The starting design is an 88-residue minibinder modelled against a DUF3277 family protein from Ammoniphilus.

Target: MQLKDKSLNGVVQTFTLVDSTLTQQGFKRCGKVDAVTYQLNIQDSATQSMYTLIIPTRLESSSSSSPFMVRIGKPLLKKDGRTHKLKPSLKIPESILSAVQSKIAEIADYLQVQK

Starting binder: NKHIVRFVIELKDAKETLIGFGKEFPEYAKDVKQILAEPGLSDFEYAMNFLYLLLQLLRKRLPGYDVDIYFEVDGDKVNVTIVAVKKN

Folding the sequences together gives this model.
């Protein structure tokens, strides 16, 4: 499920700032060296479901001598850590969606203030 | 064809690995010097800069392949997987 996000998608910032901001928020790193993916697990105790907030990045390559700039892609929310056969109509509790959208806005505000 | 290479970088060795890369491949010596001149880089950042330069090298030397480098951080180590797939 892709989240509605106008404040974080498309942000370009240094890798150092993006990496430090997201890891301070508890995100874990993985993926390709030129397309680092940040993942945060969110558990809904009411249903015992596990959600994963995924923030993809890719290298913003305008120069090979400055590999430190990254572009943030569109955040994704997955249920139970599985994406291989994701169903587009998965229902997400409103409380989870609200918390995720609030977290995204907080990250975006921080990254844009640090120009 | 598909080729896969795996290795591990210990985070404590990442800076020296990057330095060694610049010595082995002089065409990247300037890039390595720029990275080393930046204050406050973490061991992970040294590892990622090394892997990025390695990716550039491999893509340049293997133009007939789609080359990707994957990583996973496991405590004080970075597990690296290089995948090279022949282009159609």
């Amino acid at each position: 499920m892709q989240l509605k996000d106008k404040s974080l998608n498309g942000v370009v910032q240094t890798f150092t700032l993006v990496d430090s901001t997201l890891t301070q928020q508890g995100f874990k790193r993985c993926g390709k060296v030129d397309a680092v993916t940040y993942q945060l697990n969110i558990q809904d105790s009411a249903t015992q479901s596990m959600y994963t907030l995924i923030i993809p990045t890719r290298l913003e390559s305008s120069s090979s001598s400055s590999p430190f700039m990254v572009r943030i892609g569109k955040p994704l929310l997955k249920k139970d850590g599985r994406t291989h056969k994701l169903k587009p109509s998965l229902k997400i509790p409103e409380s989870i969606l609200s918390a995720v959208q609030s977290k995204i806005a907080e990250i975006a505000d921080y990254l844009q203030v640090q120009k | 064809n598909k080729h896969i290479v795996r290795f591990v970088i210990e985070l404590k060795d990442a800076k020296e690995t990057l330095i060694g890369f610049g010595k082995e491949f002089p065409e990247y010596a300037k890039d390595v010097k720029q990275i080393l001149a930046e204050p406050g880089l973490s061991d992970f950042e040294y590892a990622m800069n090394f892997l990025y330069l390695l990716l550039q090298l491999l893509r340049k030397r293997l133009p007939g392949y789609d080359v990707d480098i994957y990583f996973e951080v496991d405590g004080d180590k970075v597990n690296v997987t290089i995948v090279a797939v022949k282009k159609n």

The binder's helix 3 lies across target F15, T16, V33, L59 and F68. Its strand 2 runs alongside a target loop, with binder I69 and F71 forming backbone hydrogen bonds to target V33 and G31. Binder R59 and D68 form salt bridges with target D34 and K32, respectively. All structures and outcomes here are computed, with each mutation's effect inferred from the predicted interface rather than measured.

## Mutant 1: R59M

R59M, in helix 3, leaves predicted affinity about the same, and the starting design is retained. Methionine cannot replace the salt bridge to target D34 and finds no lasting contact. Like-charged binder D68 also stops crowding D34, which may offset the loss.

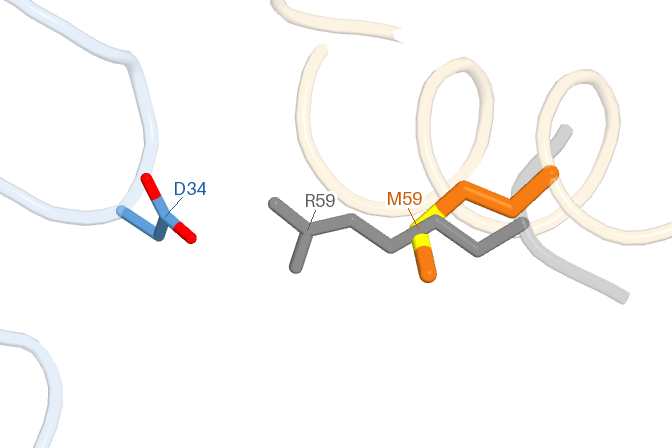
R59M near target D34, with the old side chain gray, the new one orange and target residues blue. Dashes in these pictures mark polar contacts in a single prediction; a bond that most other predictions lack is treated as absent in the text.

## Mutant 2: F44I and N49H

The helix 3 pair F44I and N49H is neutral in the prediction and is not kept. Isoleucine holds target R29 but gives up the ring's contacts with F15 and D19. Histidine rests against target F68, as asparagine does.

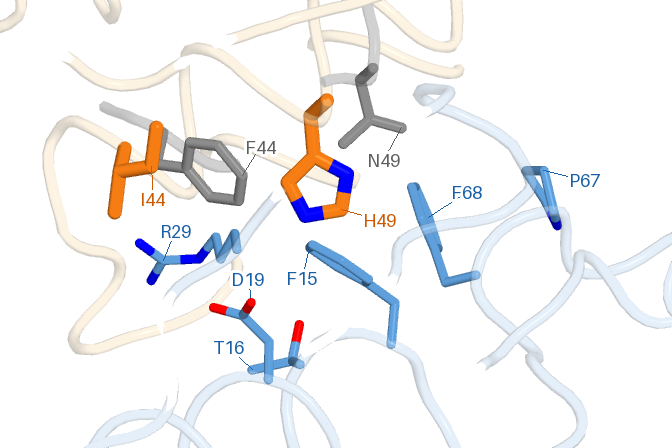
F44I and N49H with target F15, T16, D19, R29, P67 and F68.

## Mutant 3: F71Y

With F71Y in strand 2, the modelled interaction gets weaker, so the mutation is dropped. Tyrosine still meets target R29, K32, V33 and V36 but loses C30 and the backbone hydrogen bond to G31. Binder E45 also loses its bond to target T16. The added hydroxyl may be hard to accommodate where the backbones meet.

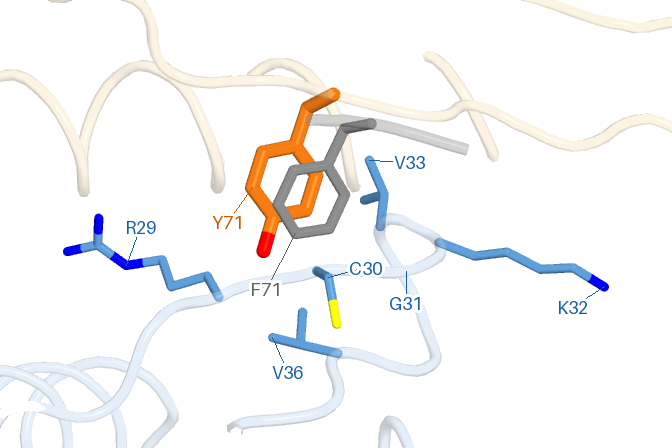
F71Y beside target R29 through V33, and V36.

## Mutant 4: M48F

M48F, in helix 3, raises predicted affinity and gives the best design so far. Methionine reaches target F15 and V33, whereas phenylalanine also reaches V36, L59 and F68. The broad, rigid ring probably fills this hydrophobic patch more completely. Binder E38 gains a hydrogen bond to target S66, and binder Y52 gains one to the backbone of target S64.

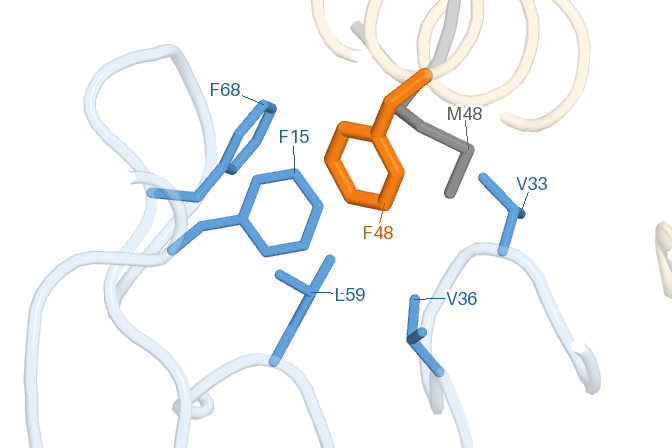
M48F among target F15, V33, V36, L59 and F68.

## Mutant 5: F44M

Adding F44M to helix 3 makes little predicted difference, and F44 stays. Methionine keeps only target R29, and binder F48 loses target V33, L59 and F68. Binder Y52 gains contact with target F15 and a hydrogen bond to the V33 backbone, perhaps compensating.

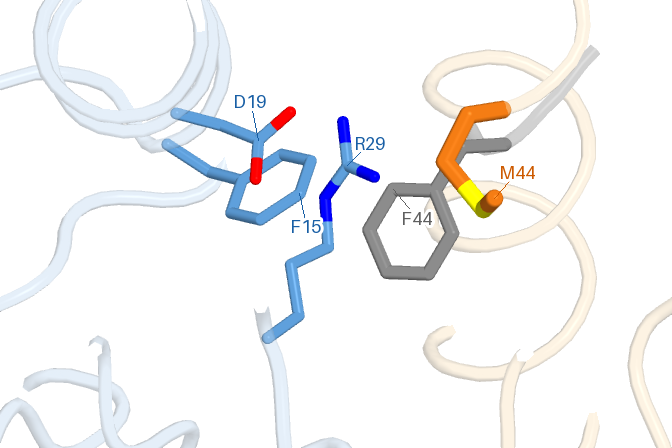
F44M with target F15, D19 and R29.

## Mutant 6: E38Q and F71T

E38Q, in a loop, and F71T, in strand 2, together come out behind in the prediction and are discarded. Glutamine preserves the hydrogen bond to target S66. Threonine only grazes target G31, losing the backbone bond and the ring's broad contact with the loop. That makes the small, polar residue at 71 the likelier cause, though it is not tested alone.

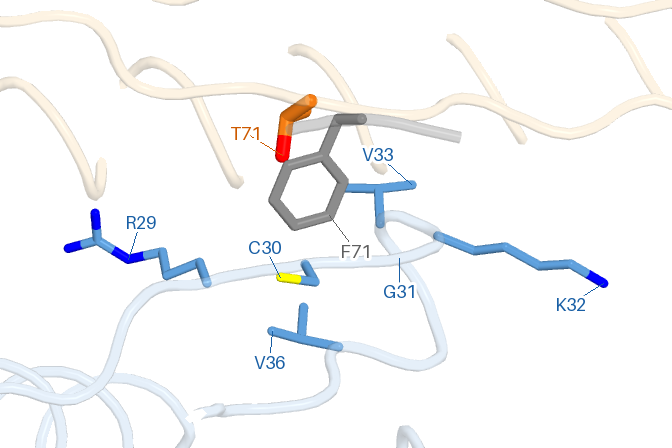
F71T beside target R29 through V33, and V36.

## Mutant 7: I35T and N49S

The calculation favors I35T in helix 2 combined with N49S in helix 3, and both join M48F in the best design so far. Isoleucine has no stable partner, whereas threonine sits against target S66 and hydrogen-bonds to its backbone. Binder position 49 remains marginal, skimming target F68.

Binder D31 and Q34 now engage target S64 and S65, while the hydrogen bonds from binder E38 and Y52 disappear. A polar face on helix 2 plausibly suits this serine-rich loop, but the mutations' separate effects are unknown.

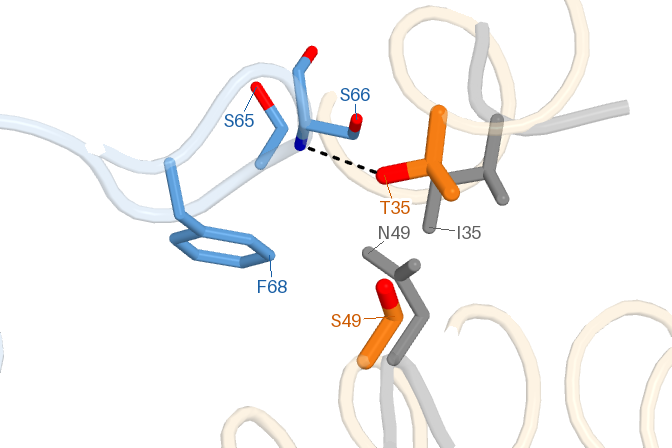
I35T and N49S with target S65, S66 and F68.

## Mutant 8: D68Q

The predicted effect of D68Q, in strand 2, is negligible, and aspartate is retained. Neutral glutamine still lies against target K32 but cannot form the salt bridge. This charge pair therefore seems to add little on balance.

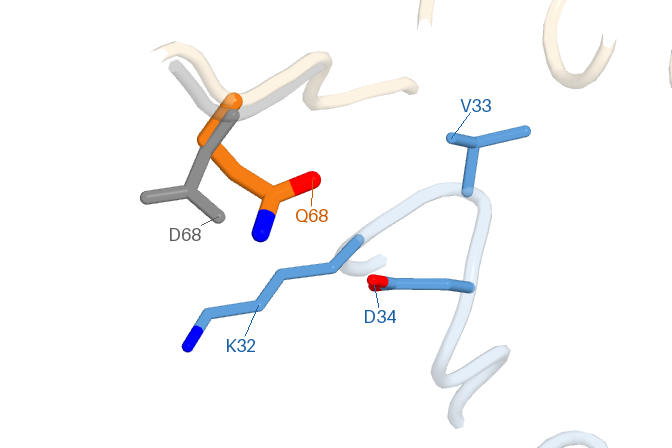
D68Q near target K32, V33 and D34.

## Mutant 9: Q34N

Q34N, in helix 2, leaves the modelled interaction essentially unchanged and is set aside. The shorter amide loses the hydrogen bond to target S65 and only brushes S65 and S66, suggesting that the bond is dispensable.

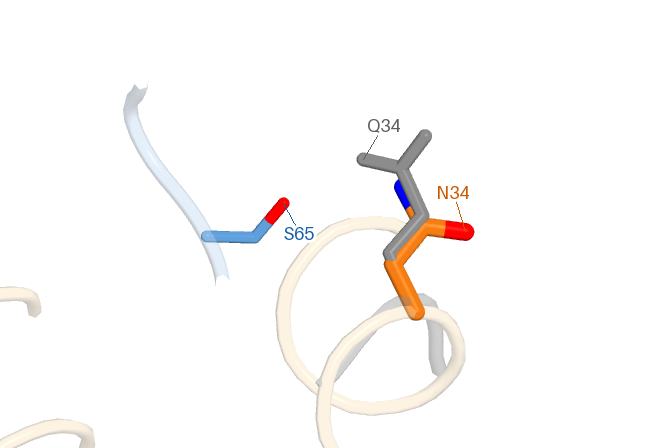
Q34N beside target S65.

## Mutant 10: L55S

Predicted affinity holds steady with L55S in helix 3, which is not adopted. Leucine covers target V33 and D34, while serine scarcely reaches V33. Other binder residues also cover V33, which may explain the tolerance.

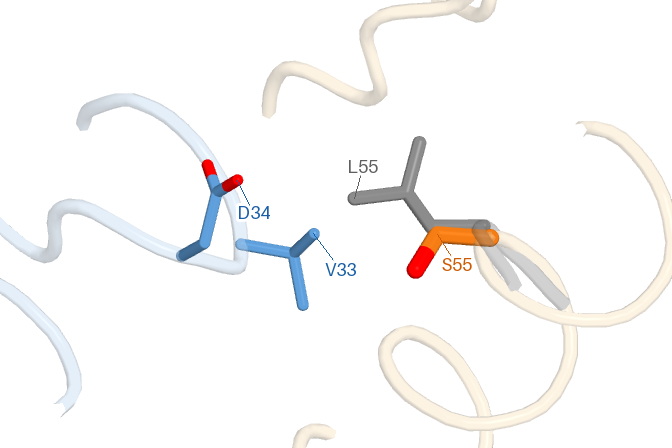
L55S with target V33 and D34.

## Mutant 11: E45P and F71Y

Combining E45P in helix 3 with F71Y in strand 2 has a negative predicted effect, and neither is kept. Proline loses the hydrogen bond to target T16 and most contact with F15. Tyrosine keeps the bond to target G31 this time but again loses C30, and binder V73 loses a backbone bond to target R29. F71Y is already disfavored alone, so the proline's share is unclear.

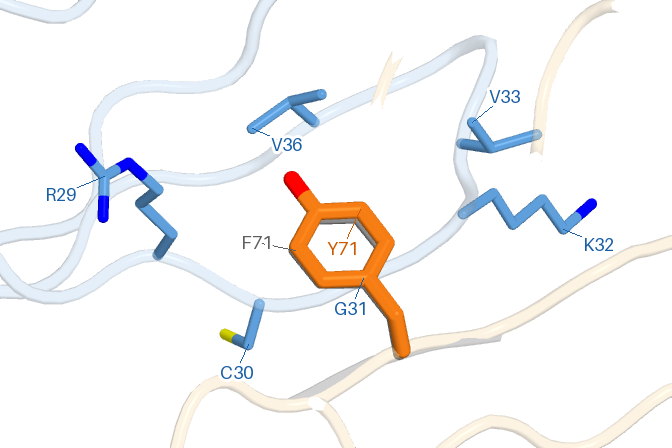
F71Y beside target R29 through V33, and V36.

## Mutant 12: E45D and F71L

E45D in helix 3 and F71L in strand 2 come out ahead in the prediction, and both enter the best design so far. Aspartate keeps the hydrogen bond to target T16 but no longer reaches F15. Leucine retains target C30, V33 and the G31 backbone bond while giving up R29, K32 and V36. Binder Q56 gains a hydrogen bond to target S64.

Smaller side chains may let the surfaces settle together, but the contacts do not clearly explain the gain or assign it to either mutation.

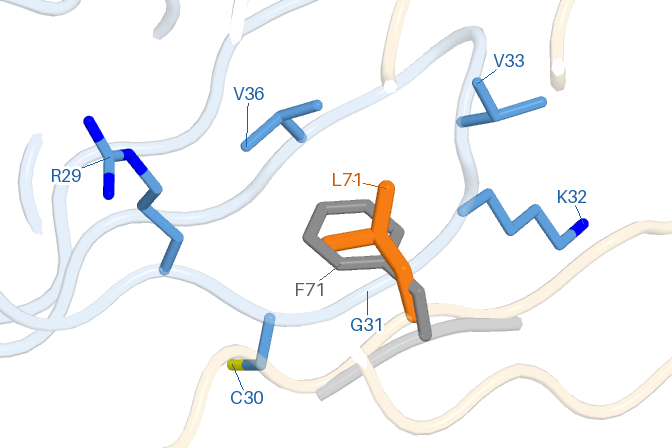
F71L beside target R29 through V33, and V36.

## Mutant 13: I69L and L71I

The strand 2 exchange I69L and L71I is computed to bind about as well, and is not carried forward. The backbone bonds to target V33 and G31 persist. Binder position 69 still touches target V33, while 71 keeps C30 and loses V33. Either isomer appears compatible with the backbone pairing.

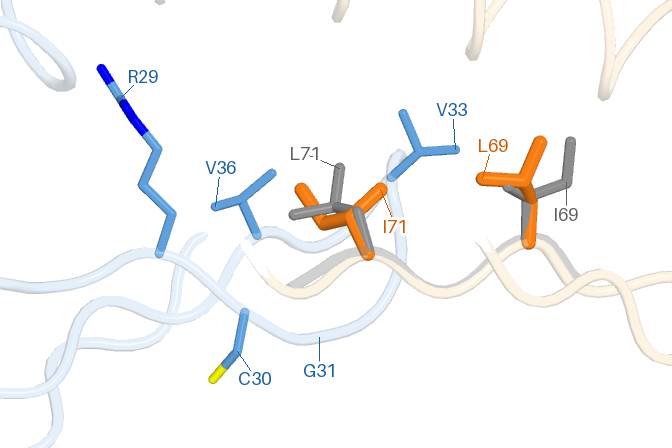
I69L and L71I with target R29, C30, G31, V33 and V36.

## Mutant 14: F44L and L53D

Predicted affinity falls sharply with F44L and L53D, both in helix 3, and the mutant is dropped. Leucine at 44 keeps only target R29. Aspartate at 53 loses contact with target S64, and binder D31, T35 and Q56 lose interactions with the same loop.

Isoleucine and methionine shed the same contacts at 44 without a clear penalty, so suspicion falls on L53D. A charge there might disturb how helices 2 and 3 present themselves to the loop, although no mutant isolates it.

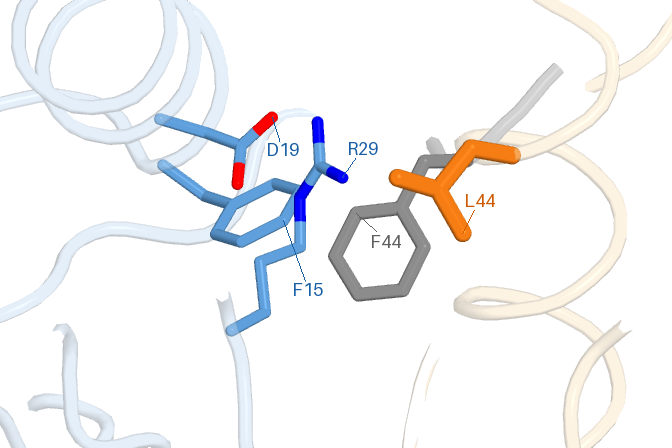
F44L with target F15, D19 and R29.

## Mutant 15: F44Y

The calculation disfavors F44Y in helix 3, so phenylalanine remains. Tyrosine touches the same target residues, F15, D19 and R29, and binder E38 even regains its hydrogen bond to target S66. The contacts do not explain the decline, though the hydroxyl may be poorly accommodated.

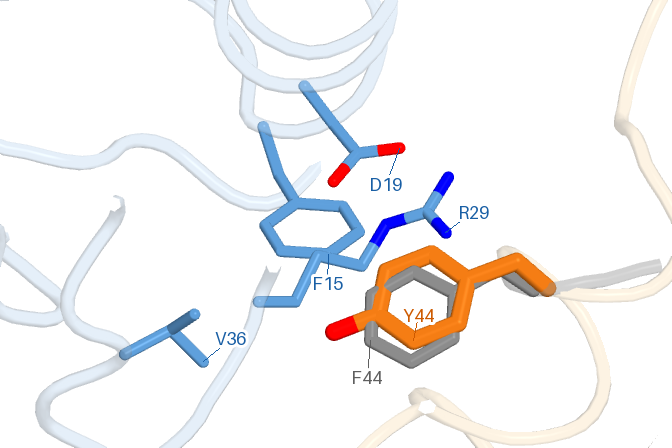
F44Y with target F15, D19, R29 and V36.

## Mutant 16: L41S and L71Y

With L41S in a loop and L71Y in strand 2, the modelled interaction gets much weaker, and neither is retained. Serine loses leucine's faint contacts with target T16 and S66. Tyrosine reaches target V36 but loses C30 and the G31 backbone bond. Binder V73 loses its backbone bond to target R29, and binder F48 loses target V36.

The bulky, polar ring probably disrupts the strand pairing, consistent with the earlier tyrosine mutants at 71. L41S may add to the loss.

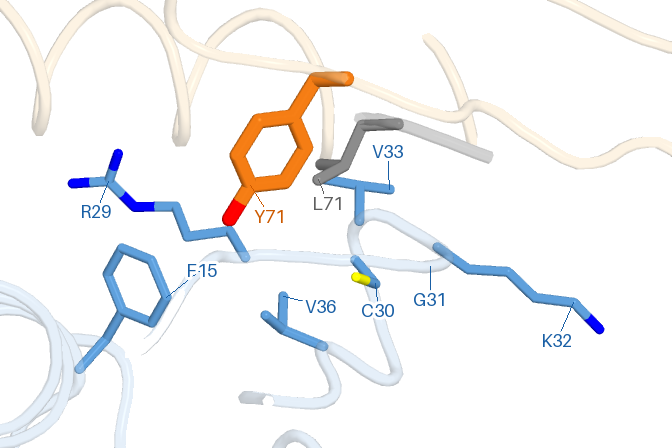
L71Y with target F15, R29 through V33, and V36.

## Mutant 17: L71V and E72D

L71V and E72D, neighbors in strand 2, are level with the best design so far in the prediction, so it stands. Valine loses target V33 but keeps C30 and the G31 bond. Either acid at 72 only skims target R29 and C30. Valine resembles threonine in shape, so its tolerance hints that 71 needs nonpolar character more than bulk.

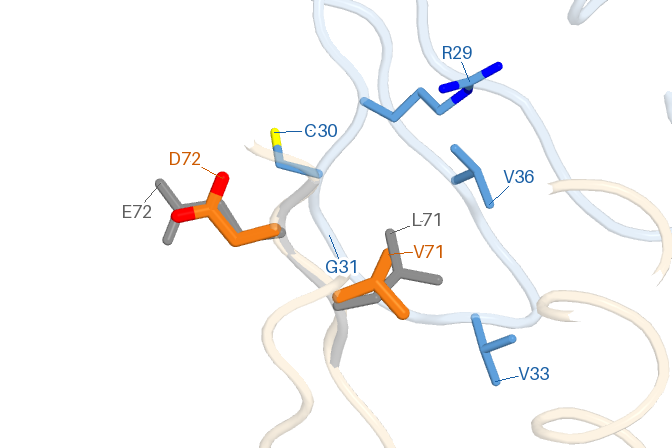
L71V and E72D with target R29, C30, G31, V33 and V36.

## Mutant 18: E38D and F48N

E38D in a loop and F48N in helix 3 lower predicted affinity and are left out. Aspartate adds a hydrogen bond to target S66. Asparagine keeps only target F15, abandoning V33, V36, L59 and F68. Leaving this hydrophobic patch unfilled is the likely cause, in line with the gain from M48F alone.

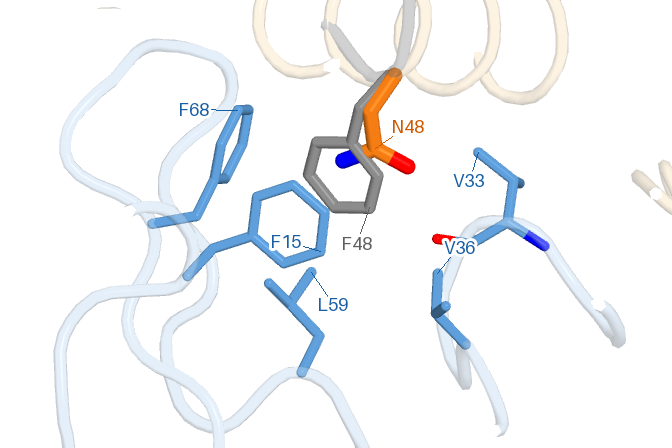
F48N among target F15, V33, V36, L59 and F68.

## The final design

Mutant 12 is the best overall, carrying I35T, E45D, M48F, N49S and F71L. Its interface is predicted with confidence, and its modelled interaction is far stronger than that of the starting design.

Final binder: NKHIVRFVIELKDAKETLIGFGKEFPEYAKDVKQTLAEPGLSDFDYAFSFLYLLLQLLRKRLPGYDVDIYLEVDGDKVNVTIVAVKKN

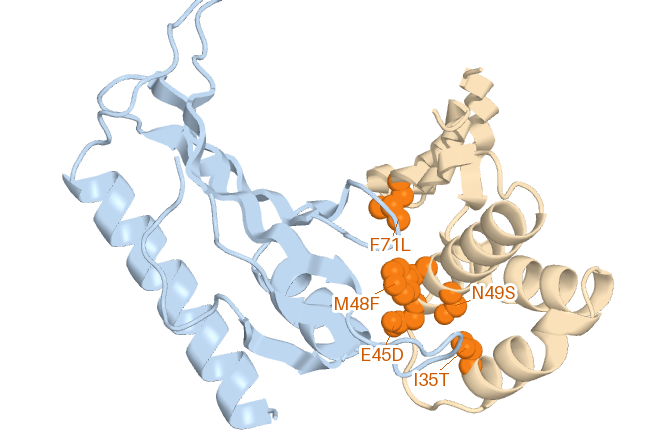
The final complex, with the target pale blue, the binder pale orange and side chains that differ from the start as orange spheres.

## What the predictions favor

The clearest preference is for phenylalanine at binder position 48, filling the hydrophobic patch of target F15, V33, V36, L59 and F68. The predictions also favor backbone pairing of binder 69, 71 and 73 with target V33, G31 and R29, with a nonpolar side chain at 71. Leucine, isoleucine and valine perform similarly there.

The best design meets the target's S64–S66 loop with polar binder residues, including T35 and Q56, alongside nonpolar L53, and meets target T16 with a hydrogen-bonding acid at 45. Support for these choices comes from combined mutations and is less certain. Binder 44 accepts phenylalanine or methionine, and apparently isoleucine. The salt bridges from binder 59 and 68, the hydrogen bond from 34 and the bulk at 55 each appear dispensable.

The predictions argue against tyrosine at binder 44 or 71. On the evidence of paired mutations, threonine at 71, asparagine at 48 and aspartate at 53 are also best avoided.